# Fitting a nanobody to a bacterial DUF4258 protein

A strand backbone needs hydrogen-bond partners, aromatic rings need shelter from water, and charges need something to balance them. How can one binder satisfy all of these at once? That is the problem posed by this site on a bacterial DUF4258 domain-containing protein.

Target: MNCATIRFSRHAFERMFERGLSPALIEQSIATAEPIKAYPDDRPYPSVLLLAFHRQTPVHLVVARDPVTENCVVVTVYIPDAKRWHEDFKTRRDQ

Starting nanobody: QVQLVESGGGLVQPGGSLRLSCAASGSIFSINSQGWYRQAPGKQRELVAHIYSSGSTKYADSVKGRFTISRDNAKNTVYLQMNSLKPEDTAVYYCNERNLIPVNDPDGGVILIPSWGQGTQVTVSS

Folding the sequences together gives this model.
Amino acid sequence: MNCATIRFSRHAFERMFERGLSPALIEQSIATAEPIKAYPDDRPYPSVLLLAFHRQTPVHLVVARDPVTENCVVVTVYIPDAKRWHEDFKTRRDQ
Amino acid sequence: QVQLVESGGGLVQPGGSLRLSCAASGSIFSINSQGWYRQAPGKQRELVAHIYSSGSTKYADSVKGRFTISRDNAKNTVYLQMNSLKPEDTAVYYCNERNLIPVNDPDGGVILIPSWGQGTQVTVSS
């Protein structure tokens, strides 16, 4: 995913801080992450669930992207729970 | 304030090579990311190559195998080695550096935002 700028909401930045995930790591992760779900009706901009790996640990990122400016907002960051996600971390077990 | 100065542009024949340099000041270069972008007349500015603080790189598909981004943290300089140049590589080449800065709004947060150089012209002409 290509972003002209990357804004971290207060919520996303707090979650990153709790997990020791730096903005630099997230920047790199967004550039190489696999899109696994699209939310084209999200407002104010479409968002995407991205799968990335940090030292073999899966990370999920919800990123909203303005399709015109390519400005991105990191809405949330979390470690996918293996009880709720299949081993590929792309498919929900109970959805 | 981050300042970026590009050099190394010029006129070259197809198949030729150029090396672009971009010297940065006013930032902690090694913890930031740097990139090269280009803009041809009447077109949008596009990514050419980006290098992250880890040393990992990303390239546009159109330049893979021909262009190499690198940097020297001791000199605060990012480079673009351009080989096997084609007429379609003709553009103004800009370097950037992304820095993390606070957002000025009630919700707070931070933004990774680029500072841009002035650009250097690359012309590939037969």

Numbering runs sequentially along each chain, without an antibody scheme. Nothing here is tested at the bench: all structures and binding effects are a model's predictions.

At the start, the nanobody's CDR3 loop runs along the target strand containing I6 and F8, while CDR1 and CDR2 meet the helix bearing E27 and Q28. Each variant is made from, and compared with, the working design, the best so far. All substitutions are in the binder.

## S54->K, G108->M and I111->F

Q: What happens with S54->K in CDR2, plus G108->M and I111->F in CDR3?

A: Predicted affinity falls sharply, and no reliable pose emerges. Beforehand, S54 hydrogen-bonds to target Q28, G108 grazes target R7 and R10, and I111 rests on target T5 and R7. Every replacement is larger, so crowding is plausible, though its source is unclear.

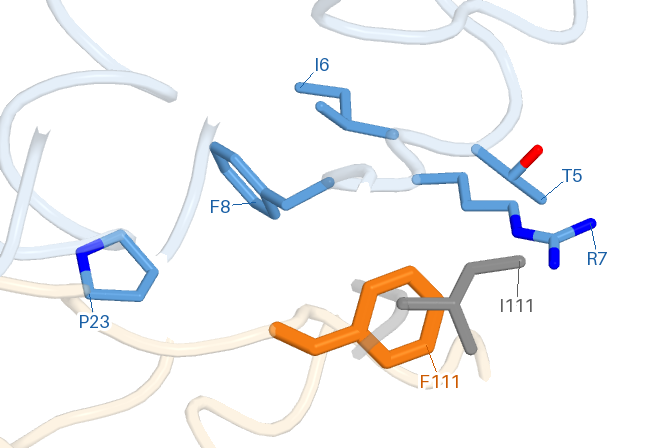
I111->F overlaid on the earlier pose near target T5 and R7, with the old side chain gray, the new one orange and target residues blue. Each close-up shows one of several predicted models, with close polar atoms joined by dashes; some don't hold up in repeat predictions, and the text doesn't count them.

## Y52->N

Q: How does Y52->N in CDR2 fare?

A: It scores far below the working design. The tyrosine ring lies against target E27 and Q28, whereas the variant finds no dependable placement. Asparagine can hydrogen-bond, but probably cannot replace that broad packing surface.

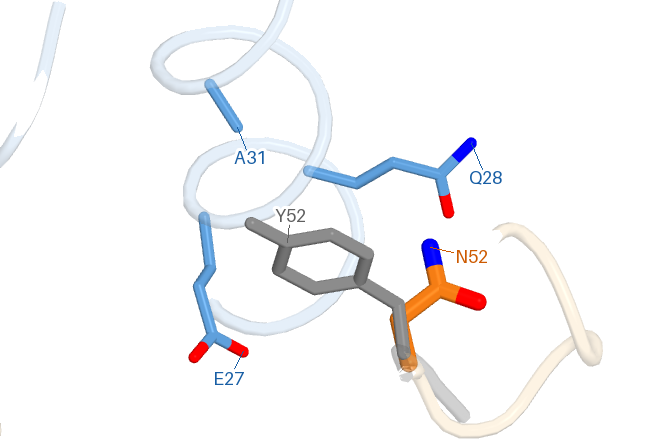
Y52->N overlaid on the earlier pose near target E27, Q28 and A31.

## L112->W

Q: What does L112->W do in CDR3?

A: It is predicted to diminish binding greatly, leaving the pose uncertain. L112 pairs its backbone with target I6 and nestles among target I6, F8 and E27. Tryptophan is also hydrophobic, but its bulk may pry the backbones apart.

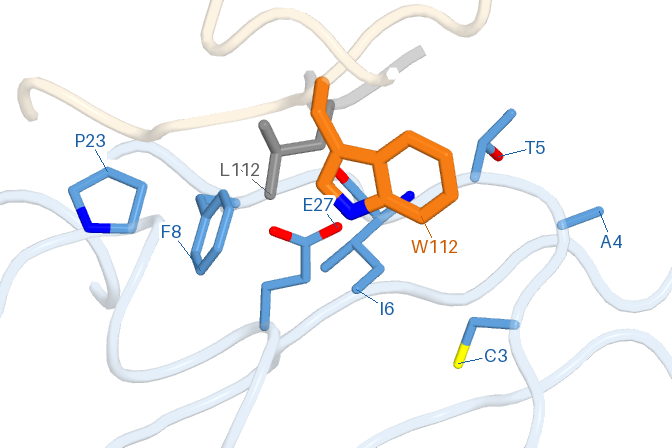
L112->W overlaid on the earlier pose near target I6, F8 and E27.

## G108->N, I111->V and L112->F

Q: What follows from G108->N, I111->V and L112->F, all in CDR3?

A: The modelled interface deteriorates severely, with no trustworthy pose. Valine trims the side chain lying on target T5 and R7, phenylalanine adds a ring beside target F8, and asparagine restricts a flexible glycine position. Any could be responsible.

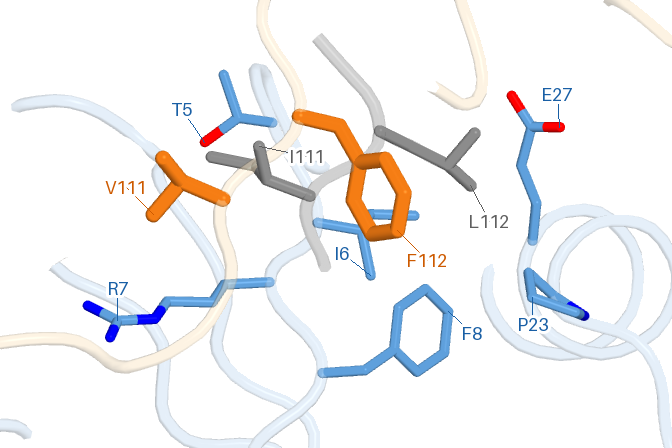
L112->F and I111->V overlaid on the earlier pose near target I6, R7 and F8.

## V110->G

Q: What is the effect of V110->G in CDR3?

A: Predicted affinity drops steeply, and the binder cannot be placed confidently. V110 pairs its backbone with target F8 and touches the rings of target F8 and F13. Glycine keeps the backbone groups, so lost packing and added flexibility are the likely costs.

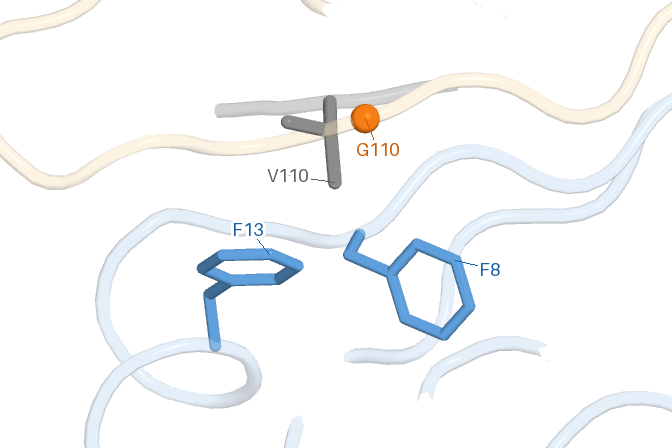
V110->G beside target F8 and F13.

## L112->Y

Q: How does CDR3 respond to L112->Y?

A: The variant scores far below the working design and lacks a credible pose. Tyrosine's hydroxyl might in principle reach target E27, but as with tryptophan, the space beside target I6 and F8 seems poorly suited to a rigid ring.

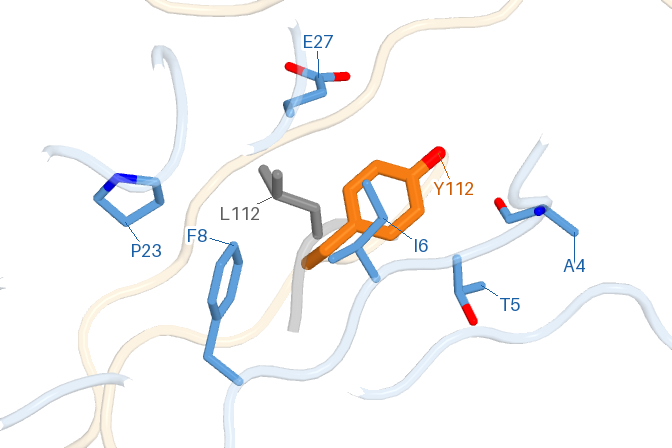
L112->Y overlaid on the earlier pose near target I6, F8 and E27.

## S54->G, K58->N and R98->A

Q: What comes of S54->G and K58->N in CDR2, with R98->A in CDR3?

A: Together they are predicted to weaken binding greatly. S54's hydrogen bond to target Q28 disappears, as do K58's to target N2 and A31. So do R98's salt bridge to target E27 and its bond to the target C3 backbone.

The binder shifts: S33 and Y52 lose their hold on the helix, framework Y37 meets target E27, Q28 and T32, and N58 brushes target R55. Removing so many polar anchors probably lets it slide.

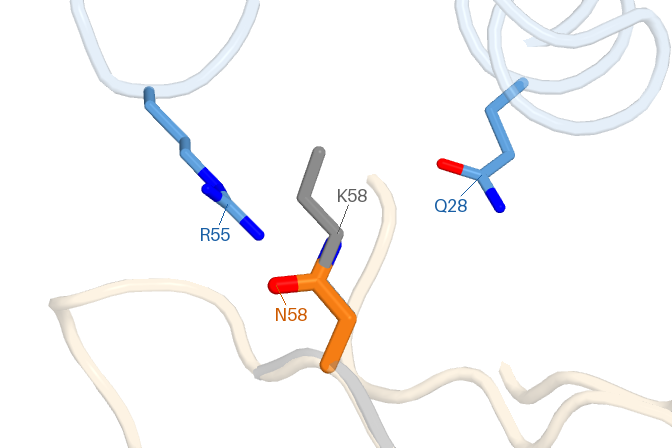
K58->N near target Q28 and R55, with the old binder overlaid on the new pose.

## D105->Q, G108->Y and L112->R

Q: What about D105->Q, G108->Y and L112->R in CDR3?

A: The modelled interface deteriorates badly, and no pose is convincing. Glutamine lacks the charge for D105's salt bridge with target R7, tyrosine adds bulk near target R10, and arginine brings charge toward greasy target I6 and F8. These liabilities cannot be separated.

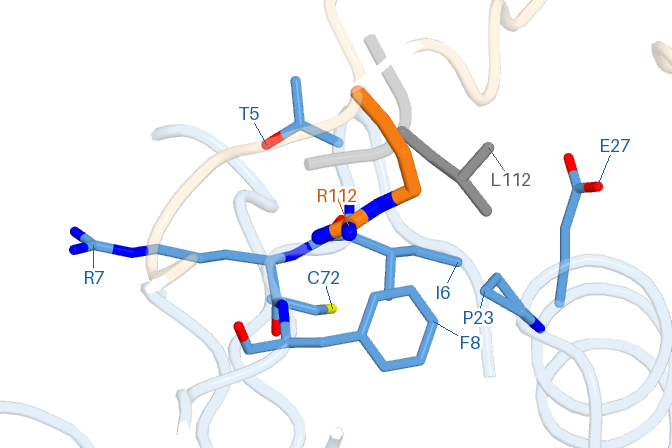
L112->R overlaid on the earlier pose near target I6, F8 and E27.

## S56->Q, V103->D and P106->Y

Q: Where do S56->Q in CDR2 and V103->D and P106->Y in CDR3 lead?

A: Predicted affinity plunges, with no reliable placement. Originally S56 hydrogen-bonds to target Q28, V103 leans on target R7, and the P106 backbone bonds to target R10. Aspartate might attract R7, but losing valine's packing, proline's rigidity or serine's short reach could outweigh that.

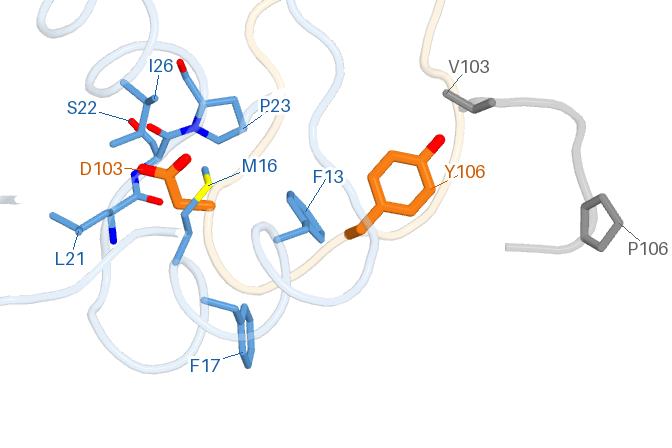
P106->Y and V103->D overlaid on the earlier pose, with target F13, F17 and P23.

## G108->A

Q: What does a single methyl group, G108->A in CDR3, change?

A: It is predicted to diminish binding sharply, and the pose becomes uncertain. G108 only grazes target R7 and R10, so contacts explain little. The loop may need a bend that only glycine makes easily, which would also fit the earlier variants changing this position.

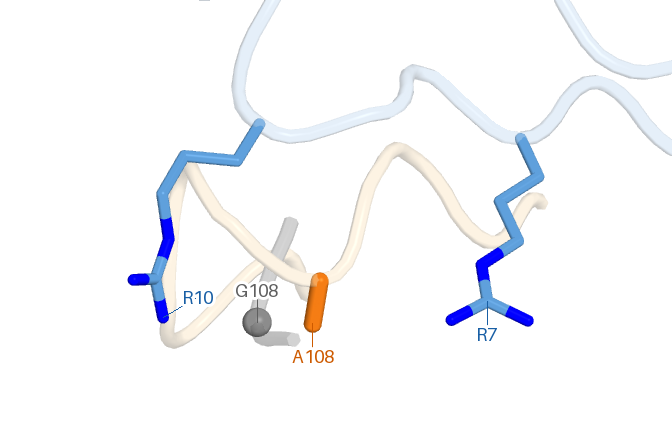
G108->A overlaid on the earlier pose near target R7 and R10.

## K58->N

Q: How does K58->N in CDR2 behave alone?

A: Predicted affinity rises, and this becomes the working design. Lysine's hydrogen bonds to target N2 and the A31 backbone give way to light contact with target A31 and T32. That does not explain the gain, though a shorter, neutral side chain may be easier to accommodate. The earlier loss involving K58->N therefore probably stems from S54->G, R98->A or the combination.

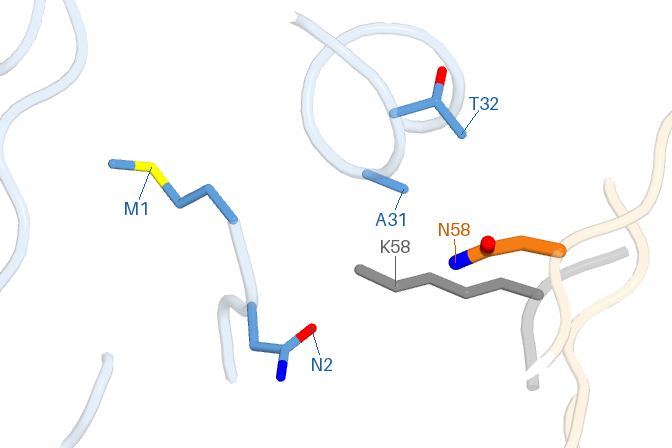
K58->N near target N2, A31 and T32.

## R98->K

Q: With N58 in place, what does R98->K do in CDR3?

A: It scores below the working design. Arginine bridges to target E27 and hydrogen-bonds to the target C3 backbone; lysine merely brushes target C3, A4 and E27. The charge is unchanged, so arginine's broad, forked tip seems to matter.

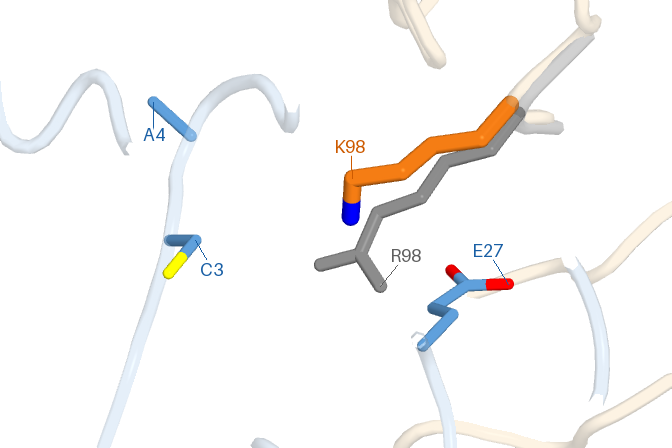
R98->K near target C3, A4 and E27.

## P114->Y

Q: What results from P114->Y in CDR3?

A: The modelled interface deteriorates markedly, leaving no dependable pose. P114 hardly touches target A4 and T5, so lost contact is an unlikely cause. Proline may shape the loop's end, or tyrosine may not fit.

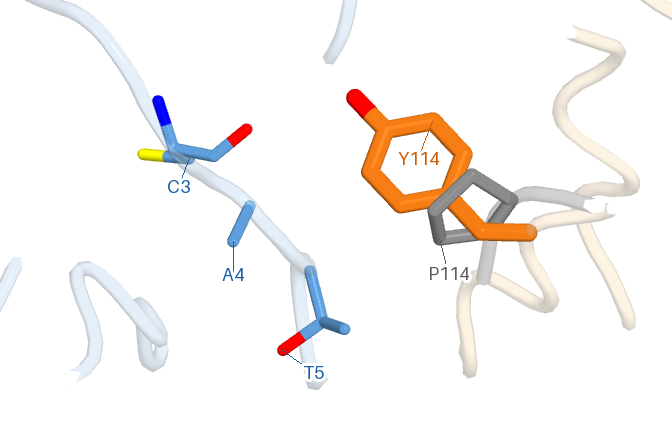
P114->Y overlaid on the earlier pose near target C3, A4 and T5.

## N32->V, R98->K and I113->T

Q: How does N32->V in CDR1 combine with R98->K and I113->T in CDR3?

A: The set is predicted to weaken binding. V32 gains packing on target P23 and A24, but T113 loosens contact with target T5. K98 keeps the salt bridge to target E27 without the C3 backbone bond, and binder L100 replaces L112 against target F8. Since R98->K is unfavorable alone, valine's own value remains unknown.

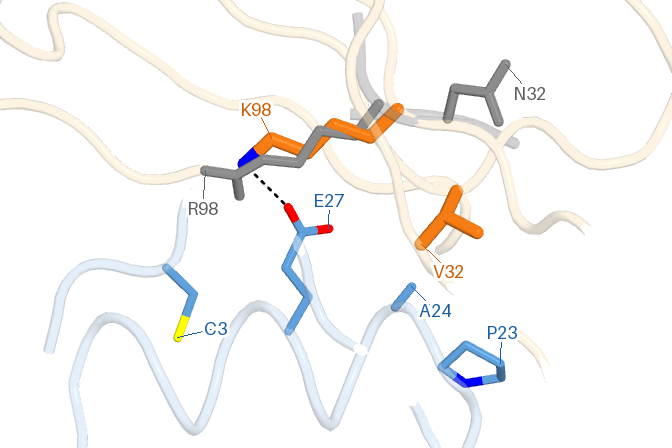
R98->K and N32->V near target C3, P23, A24 and E27.

## Y52->H, R98->H and G108->E

Q: What happens with Y52->H in CDR2, plus R98->H and G108->E in CDR3?

A: The variant scores far below the working design, and its placement is unresolved. Histidine offers less surface than Y52 against target E27 and Q28, and is shorter than R98 and mostly uncharged. Glutamate near target R10 removes a glycine that already appears sensitive. All may contribute.

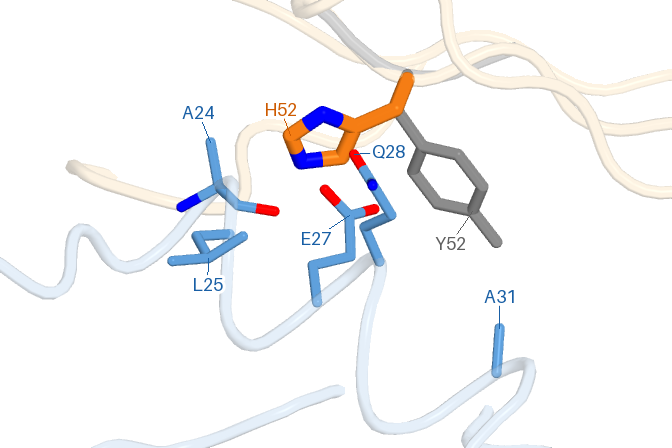
Y52->H overlaid on the earlier pose near target E27, Q28 and A31.

## I101->L, N104->L and G109->M

Q: What do I101->L, N104->L and G109->M do in CDR3?

A: They are predicted to boost binding, and all are carried into the working design. Positions 101 and 104 make no lasting target contact before or after. G109 only skims target F8, S9 and R10, whereas M109 settles against target F8 and V73. That hydrophobic contact is a plausible cause, though no variant isolates it.

Elsewhere, binder L47 meets target N2, H50 hydrogen-bonds to target E27, and R98 to the target A4 backbone. Binder L100, V103 and I111 lose packing on target P23, R7 and T5, respectively.

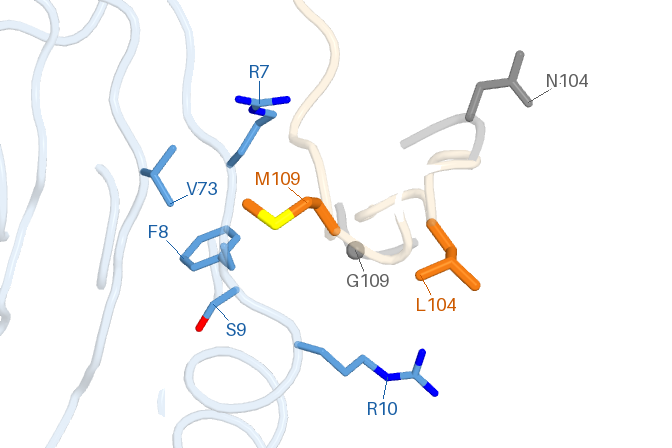
G109->M and N104->L near target R7, F8, R10 and V73.

## S53->M, P102->Y and M109->L

Q: On this background, what follows S53->M in CDR2 with P102->Y and M109->L in CDR3?

A: Predicted affinity falls steeply, without a credible pose. In the working design, S53 grazes target A24, P102 sits against target F13 and P23, and M109 covers target F8 and V73. Larger residues could crowd the first two sites, and branched leucine may lack methionine's reach.

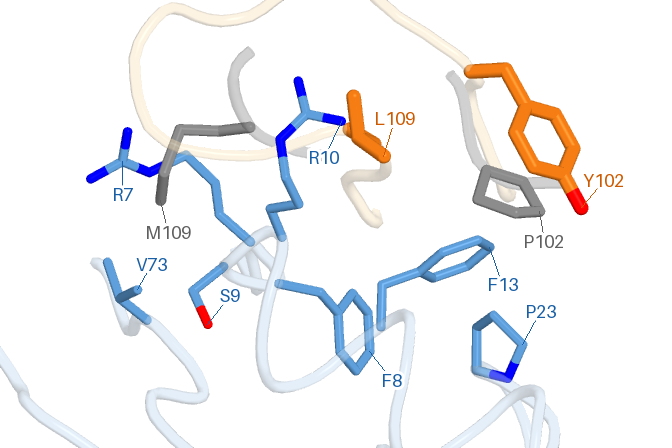
M109->L and P102->Y near target F8, F13, P23 and V73.

## I111->L

Q: What does the isomer swap I111->L do in CDR3?

A: It is predicted to weaken binding substantially. Leucine still rests on target R7, but hydrogen bonds vanish elsewhere, from binder H50 to target E27 and from R98 to the target A4 backbone. Isoleucine branches closer to the backbone and favors strand geometry, so it may help align the interface.

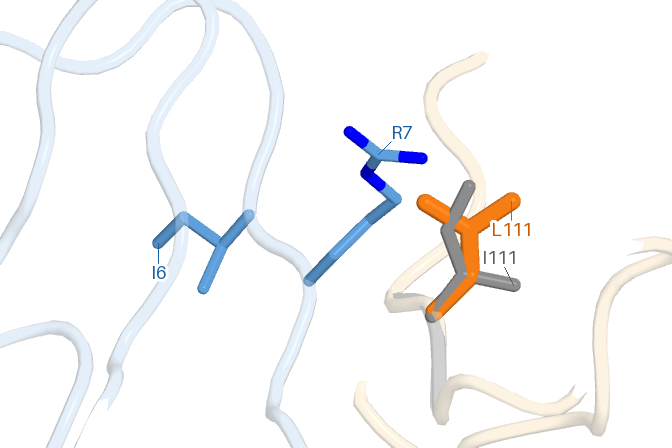
I111->L beside target I6 and R7.

## Y52->F, I111->V and P114->E

Q: How does Y52->F in CDR2 fare with I111->V and P114->E in CDR3?

A: The modelled interface deteriorates greatly. Position 52 leaves target E27, Q28 and A31 for F17, V111 barely reaches target R7, and position 114 moves from target A4 and T5 toward P23. This suggests a displaced binder, with no single substitution identifiable as the cause.

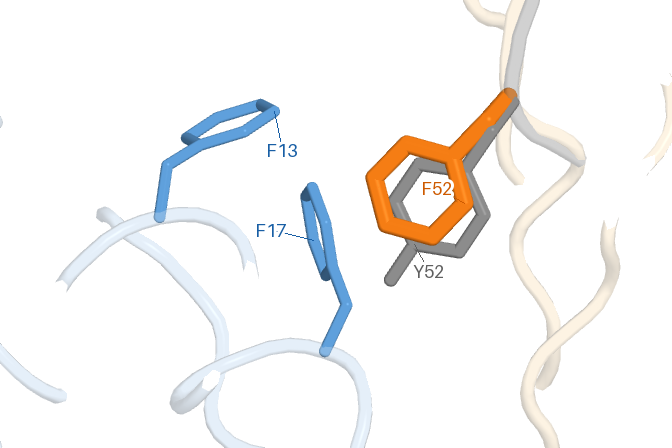
Y52->F near target F13 and F17, with the old binder overlaid on the new pose.

## What this target wants from a binder

The best design carries K58->N, I101->L, N104->L and G109->M. It scores far above the start, with a confidently predicted interface.

Final nanobody: QVQLVESGGGLVQPGGSLRLSCAASGSIFSINSQGWYRQAPGKQRELVAHIYSSGSTNYADSVKGRFTISRDNAKNTVYLQMNSLKPEDTAVYYCNERNLLPVLDPDGMVILIPSWGQGTQVTVSS

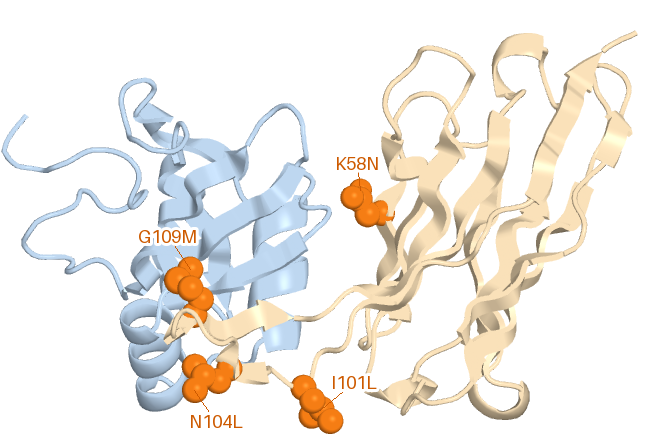
The final complex, with the target pale blue, the binder pale orange and side chains that differ from the start as orange spheres.

The predictions favor a CDR3 strand whose V110 and L112 pair backbones with target F8 and I6 while supplying compact hydrophobic side chains. Between them, isoleucine suits position 111, against target R7. Binder M109 extends the packing to target V73, and P102 covers target F13 and P23, although neither is tested alone.

Along the helix, they favor arginine at binder 98, linking target E27 to the C3 and A4 backbone, and tyrosine at 52 for broad packing. Small polar binder residues surround these: S33 and H50 bond to target E27, and S54 and S56 to target Q28. At binder 58, asparagine is preferred to lysine.

The predictions discourage aromatic rings at binder 112, stripping the side chain from 110, and replacing G108 or P114, despite their faint contacts. Even conservative swaps, such as R98->K and I111->L, are expected to cost affinity.